# Reshaping a nanobody against a metal-sulfur cluster assembly factor

The target was a metal-sulfur cluster assembly factor from Pseudomonadota, or possibly one domain of it.

Target sequence: MSEAARPDESVVWNALRTVYDPEVGENIVDLGLVYRLETRPGAVDLDITMTTPACPAAGSIAAEAEAAVRSACAPGTEVHVEVVFDPPWTPERMSEEVKQRFGW

Starting nanobody (VHH, 126 residues): EVQLVESGGGVVQPGGSLRLSCAASGFTSDSFVMYWYRQAAGIERELIASIMLFYGAKYVDSVKGRFTISRDNSENTMYLQMNSLRAEDTGLYYCAKVDTSGYSYTRPAGPENLVWGQGTLVTVSS

Predicted starting complex, target first:
Amino acid sequence: MSEAARPDESVVWNALRTVYDPEVGENIVDLGLVYRLETRPGAVDLDITMTTPACPAAGSIAAEAEAAVRSACAPGTEVHVEVVFDPPWTPERMSEEVKQRFGW
Amino acid sequence: EVQLVESGGGVVQPGGSLRLSCAASGFTSDSFVMYWYRQAAGIERELIASIMLFYGAKYVDSVKGRFTISRDNSENTMYLQMNSLRAEDTGLYYCAKVDTSGYSYTRPAGPENLVWGQGTLVTVSS
């Protein structure tokens, strides 16, 4: 029997940086939308949030995050993404670079 | 298609007030962030205020306490209330927003992806 590899967290973070919020135009990592990233043998667990509580793109962003992470990890890796809204997102969660672009 | 039109500029004495408007058309949804910039003669355009949907506004120190940005989404209009005007506030005032028409879940925003209005001139003279 084979043991599933634990995904490399840096690979997962890099995959998530390729996922964008199309209403904002910034990647979800720099927006501070990734609340939890945990790896286990053969699996990745993610909690992501949205910049607004009524984001119509929430499901699409979550699906794109799952796809990007799955594509970057070994075949058969389980990827679980949950959209969460607690605690509420605030602009202070953005990277310094994005905050400067928004005048924040 | 997407257009921003500023209005409300004019000539005012120091200490006076003006209210600028930025009318937006051709947008399919509310913009996440909108901006006011100004450009004095011989100086590059500078950001002076931004407003973020649901999160309020930020201002540069030189206008803080004197200028107030606000937004009326039912009229698709942003405002800049300018009080206690000074000679150094003289300049061409622009509103701006990010053009999201080419964005996708995998396509980054371009570095200069702002839509600008034509500007409205504010002159503060004694």

The site consisted mostly of target loops, including Y20 to G25, together with a hydrophobic patch around target W89, P91, F102 and W104. Numbering is sequential along each chain and follows no antibody scheme, and mutations always refer to the binder. All structures and binding changes here were predicted by computation, not observed in experiments.

## 1. T100W+Y103T

In the binder's CDR3, T100 grazed target P22 and E23, while Y103 rested on target P22, V24 and G25. T100W+Y103T was predicted to be damaging and was discarded. The tryptophan reached target V24 and G25, but the new threonine made no lasting contact. Binder Y105 also lost its backbone hydrogen bond to target Y20, which may explain the cost.

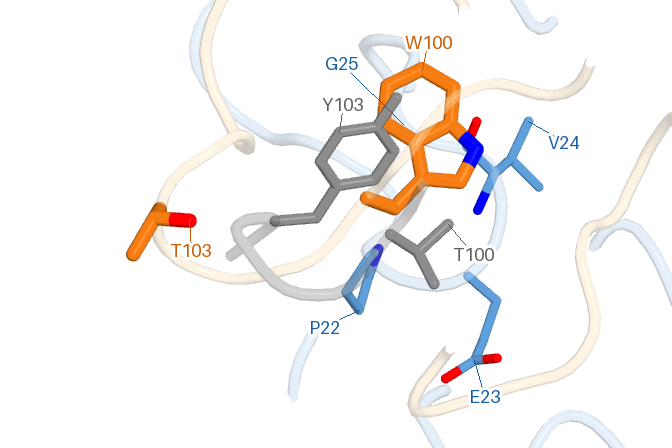
T100W+Y103T near target P22, E23, V24 and G25, with old side chains gray, new ones orange and target residues blue. These views use one predicted model apiece and draw its polar contacts as dashes; the text goes by what most predictions agree on, which may be fewer bonds.

## 2. A57S+Y103G

A57S+Y103G removed the same tyrosine ring and altered a CDR2 alanine that brushed target W104. The pair was predicted to be tolerated, without displacing the running best. Serine behaved like alanine, glycine left the interface, and binder Y55 lost its hydrogen bond to target W89. The ring at binder position 103 therefore seemed dispensable.

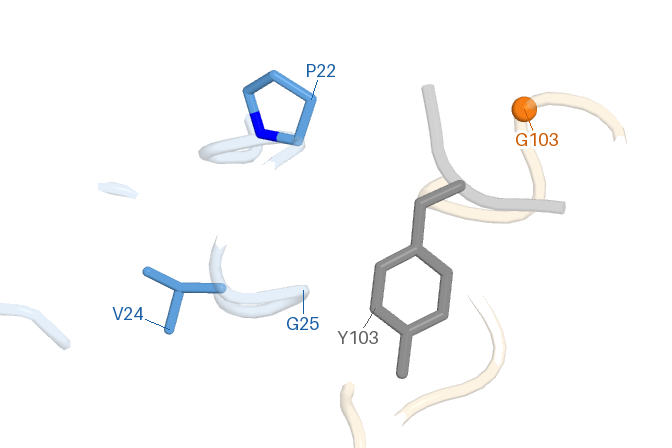
Y103G beside target P22, V24 and G25.

## 3. K58Y+T100N

Binder K58 lay against target W104, and binder T100 skimmed target P22 and E23. K58Y+T100N was expected to reduce affinity and was dropped. Tyrosine touched target G103 and W104, and asparagine hydrogen-bonded to the backbone of target E23. These added contacts did not explain the decline.

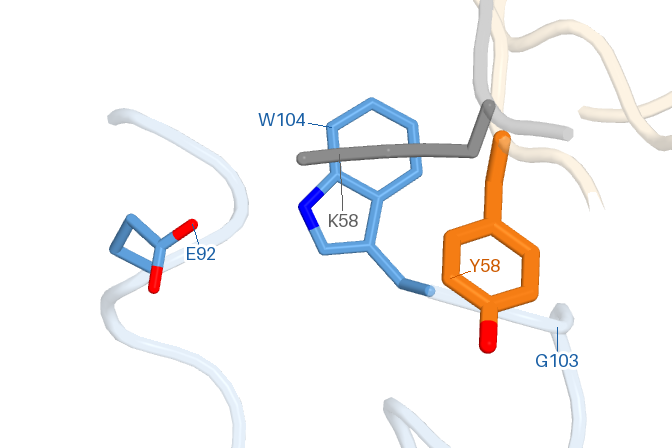
K58Y with target E92, G103 and W104.

## 4. F54R+A57L+T100I+R107K

Binder F54 leaned on target T52, while the other three residues lightly touched target W104, P22, E23 or Y20. This variant was computed to be strongly unfavorable and was rejected. No reliable binding arrangement emerged, so no single mutation could be blamed.

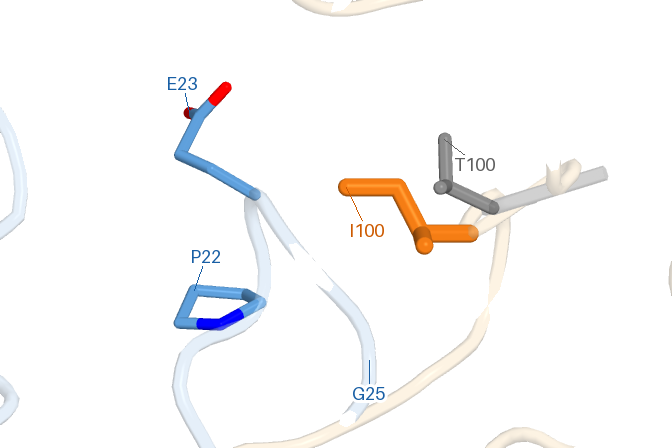
T100I near target P22, E23 and G25.

## 5. V33I+Y55W+Y105L+R107N

Binder V33 touched target F102, and binder Y55 hydrogen-bonded to the backbones of target T51 and W89. In CDR3, Y105 spanned target P22 and the A57 to E64 helical stretch, while R107 grazed target Y20. Predicted affinity was essentially unchanged, so the running best stayed.

Isoleucine still met target F102, tryptophan traded the hydrogen bonds for wider packing, and asparagine disengaged. Leucine kept the backbone bond to target Y20 and most of the packing, suggesting that an aromatic ring was not essential there.

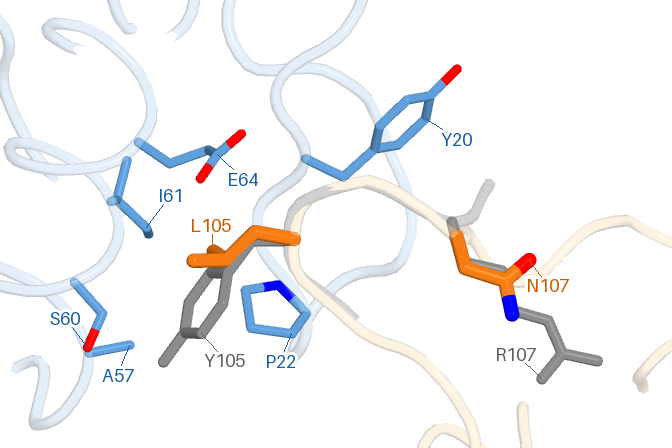
Y105L+R107N with target Y20, P22, S60, I61 and E64.

## 6. F32L+F54G

In CDR1, F32 nestled among target V24, T51, W89 and F102, while F54 in CDR2 met target T52. F32L+F54G was computed to be neutral and was not adopted. Leucine retained only target V24, and glycine made no stable contact. Either the lost packing mattered little or the mutations offset each other.

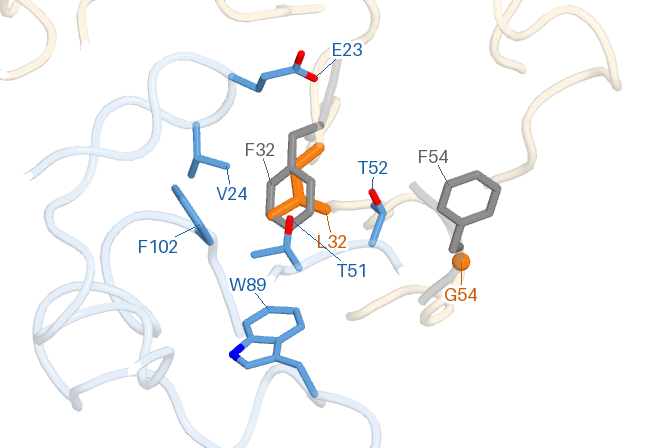
F32L+F54G among target V24, T51, T52, W89 and F102.

## 7. F54W+Y55W+Y103R+Y105F

The two CDR2 aromatics contacted target T51, T52, W89 and P91, and both CDR3 tyrosines lay on target P22. Replacing all four was expected to reduce affinity sharply, and none of the mutations was kept.

Binder W54 and R103 made only glancing contacts, W55 packed without the tyrosine's hydrogen bonds, and F105 preserved its predecessor's interactions. Small losses may have accumulated, though the contacts did not clearly account for so large a drop.

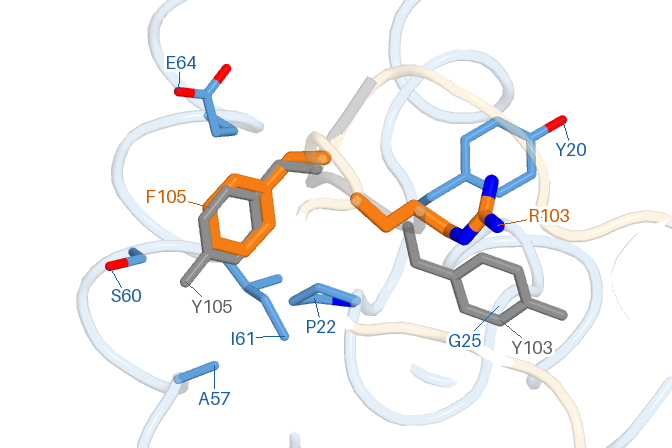
Y103R+Y105F near target Y20, P22, G25, I61 and E64.

## 8. Y103R+S104F

Binder Y103 covered target P22, V24 and G25, and its neighbor S104 brushed target Y20 and P22. Y103R+S104F was computed to be unfavorable and was set aside. Neither new side chain engaged the target. As in variant 1, binder Y105 lost its backbone bond to target Y20, again pointing to a disturbed CDR3.

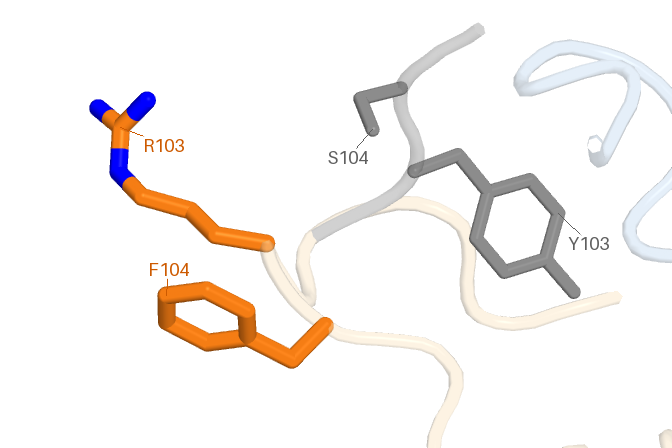
Y103R+S104F, with the old binder superimposed on the new pose and no target residue near enough to draw.

## 9. L53R+E112D

Neither L53 in CDR2 nor E112 in CDR3 had a persistent partner on the target. L53R+E112D was predicted to be advantageous and became the running best. Arginine formed a salt bridge with target E23, and binder A109 gained a backbone hydrogen bond to target G25. Since aspartate made no lasting contact, charge pairing was the likelier cause, although neither mutation was tested alone.

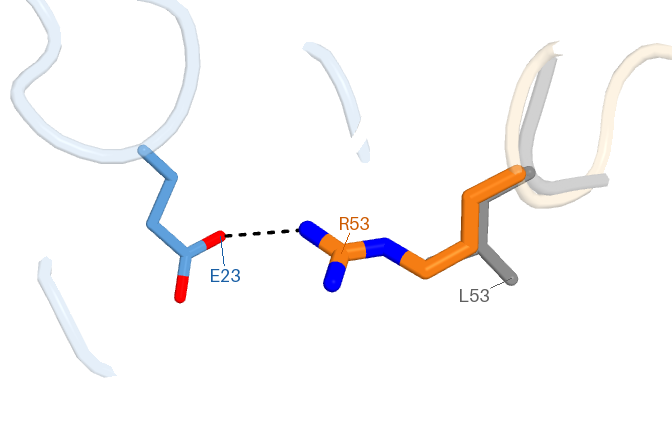
L53R beside target E23.

## 10. S50E+R53S+S104V+P108N

Binder S50 hydrogen-bonded to the backbone of target F102, and binder R53 paired with target E23. In CDR3, S104 skimmed target Y20 and P108 pressed against it. The combination was predicted to be severely damaging and was abandoned. It yielded no dependable model of the complex. Removing the salt bridge while adding a charge beside the hydrophobic patch was one plausible cause.

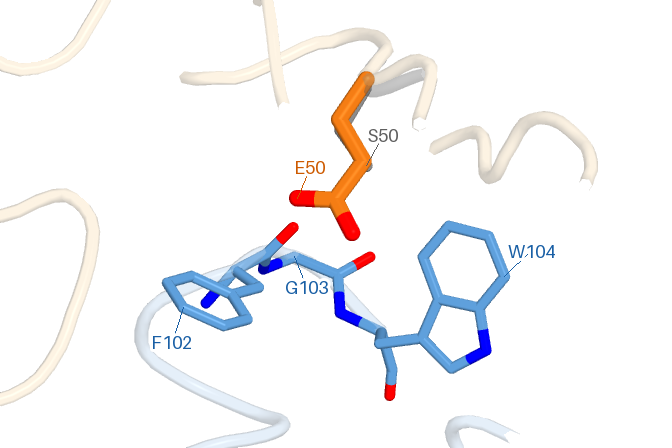
S50E near target F102, G103 and W104, with the variant overlaid on the earlier pose.

## 11. Y55W+T106K

Binder Y55 hydrogen-bonded to target T51 and W89, while binder T106 lightly touched target T18, Y20 and E64. Y55W+T106K was expected to reduce affinity, leaving the running best in place. Lysine gained a salt bridge to target E64, but tryptophan gave up the hydrogen bonds and binder Y103 slipped off target V24. The losses perhaps outweighed the new charge pair.

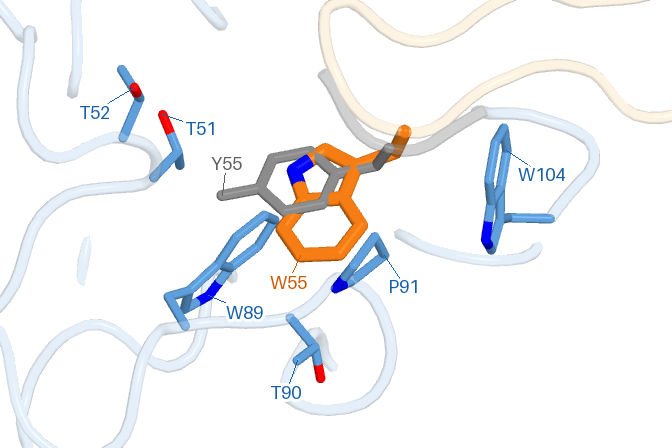
Y55W with target T51, W89, T90, P91 and W104.

## 12. V33I+F54R+G56W+A57S

Binder V33 and F54 contacted target F102 and T52 respectively, while binder G56 and A57 only just reached target W104. This variant was expected to enhance affinity, and all four mutations were carried forward.

Tryptophan spread over target W89, T90, P91 and W104, and isoleucine added contact with target W104. Arginine found no steady partner, serine stayed peripheral, and nearby hydrogen bonds rearranged. Fuller coverage of the hydrophobic patch probably helped, though individual contributions were unresolved.

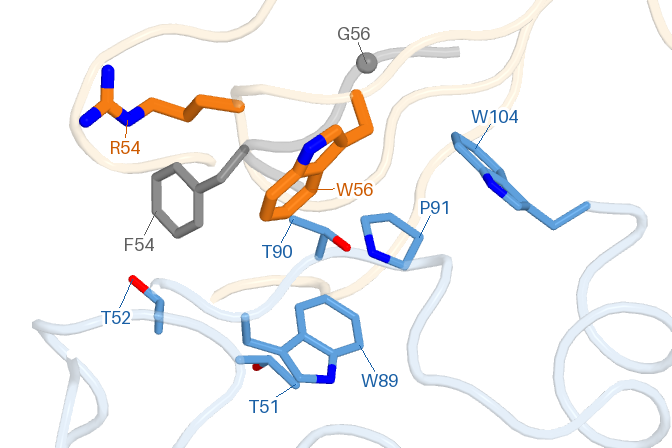
F54R+G56W with target T52, W89, T90, P91 and W104.

## 13. R53H+W56M+V98W+D112Q

Binder R53 and D112 now formed salt bridges with target E23 and R101 respectively. Binder W56 covered the hydrophobic patch, where binder V98 touched target F102. The variant was computed to be unfavorable and was not retained.

Both salt bridges disappeared, although histidine hydrogen-bonded to target T51. Methionine reached only target W89 and P91, and the new tryptophan still met only target F102. Lost charge pairing and thinner coverage could both have contributed.

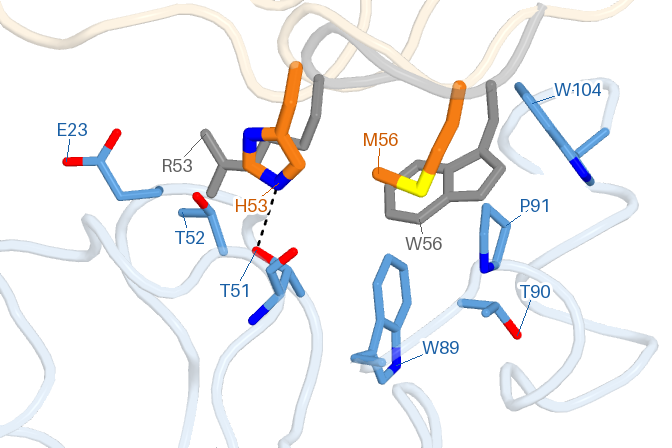
R53H+W56M near target E23, T51, W89, P91 and W104.

## 14. F32P+D112N

Binder F32 sat among target V24, T51, W89, M94 and F102, and binder D112 paired with target R101. F32P+D112N was predicted to be highly damaging and was rejected. Proline kept only target V24, and asparagine lost the salt bridge. Because similar packing losses were tolerated in variant 6, proline's backbone constraints or the missing charge seemed likelier causes.

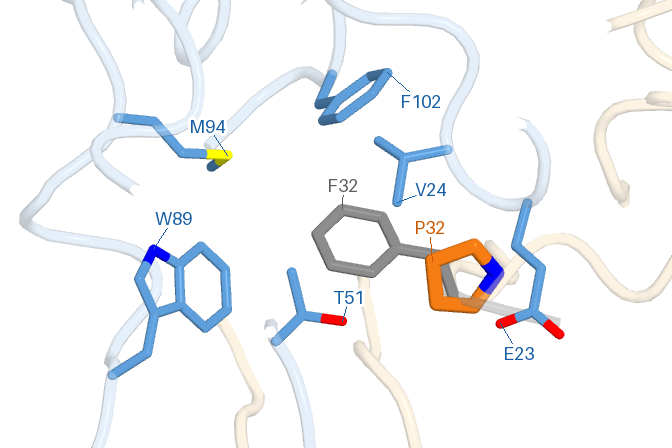
F32P among target V24, T51, W89, M94 and F102.

## 15. R54G+V98P

Binder R54 had no stable target contact, while binder V98 touched target F102. R54G+V98P was computed to be favorable and became the running best. Neither new residue engaged the target, but binder S50 gained packing against target W104 and binder F32 lost target M94. The contacts left the gain unexplained, though glycine and proline may have favored a suitable loop shape.

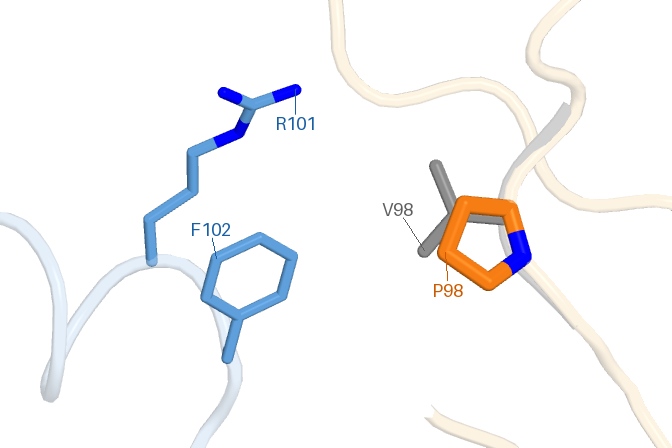
V98P near target R101 and F102.

## 16. F32Y+Y105W

Binder F32 contacted target V24, T51, W89 and F102, while binder Y105 bonded to target Y20 and lay along the nearby helix. A large reduction in affinity was expected from F32Y+Y105W, so the running best stood.

The binder shifted on the target. Tyrosine lost target T51 and W89, while tryptophan gave up the helix and the backbone bond, settling against target Y20 and G25. One or both positions probably lacked room for a larger side chain.

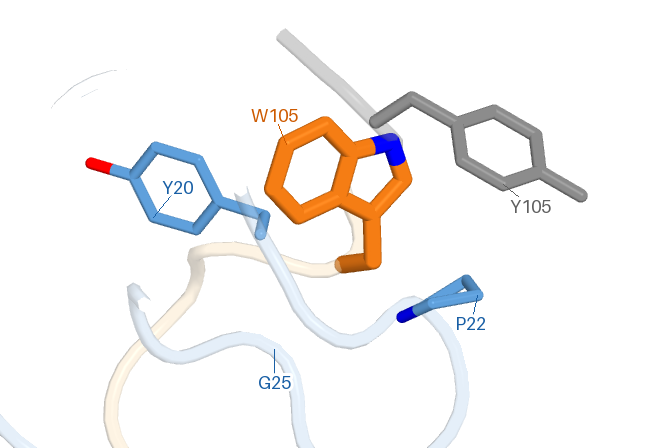
Y105W with target Y20, P22 and G25, the old binder superimposed on the new pose.

## The resulting design and the target's preferences

Variant 15 was the overall best, with predicted binding far better than that of the start. It carried V33I+L53R+F54G+G56W+A57S+V98P+E112D.

Final sequence: EVQLVESGGGVVQPGGSLRLSCAASGFTSDSFIMYWYRQAAGIERELIASIMRGYWSKYVDSVKGRFTISRDNSENTMYLQMNSLRAEDTGLYYCAKPDTSGYSYTRPAGPDNLVWGQGTLVTVSS

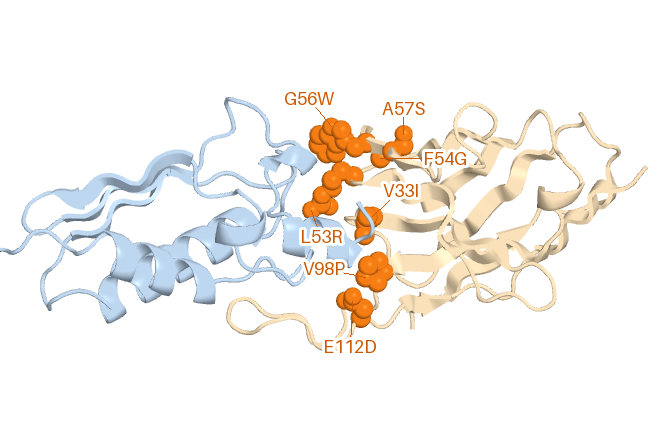
The whole final complex, with the target pale blue, the binder pale orange and side chains differing from the start as orange spheres.

The predictions favored broad hydrophobic coverage of target W89, P91, F102 and W104, supplied by binder F32, I33, M52 and W56. They also favored complementary charges, with arginine at binder position 53 facing target E23 and, less certainly, aspartate at binder position 112 near target R101. Binder position 105 appeared to need a side chain that fitted the target helix while preserving the backbone bond to target Y20, as tyrosine did. Binder position 54 needed no side chain.

The predictions argued against disturbing that backbone bond, enlarging binder positions 32 and 105 together, or removing the charge pairs. Variants that replaced binder T100 or introduced F32P or S50E also fared poorly, although always alongside other mutations.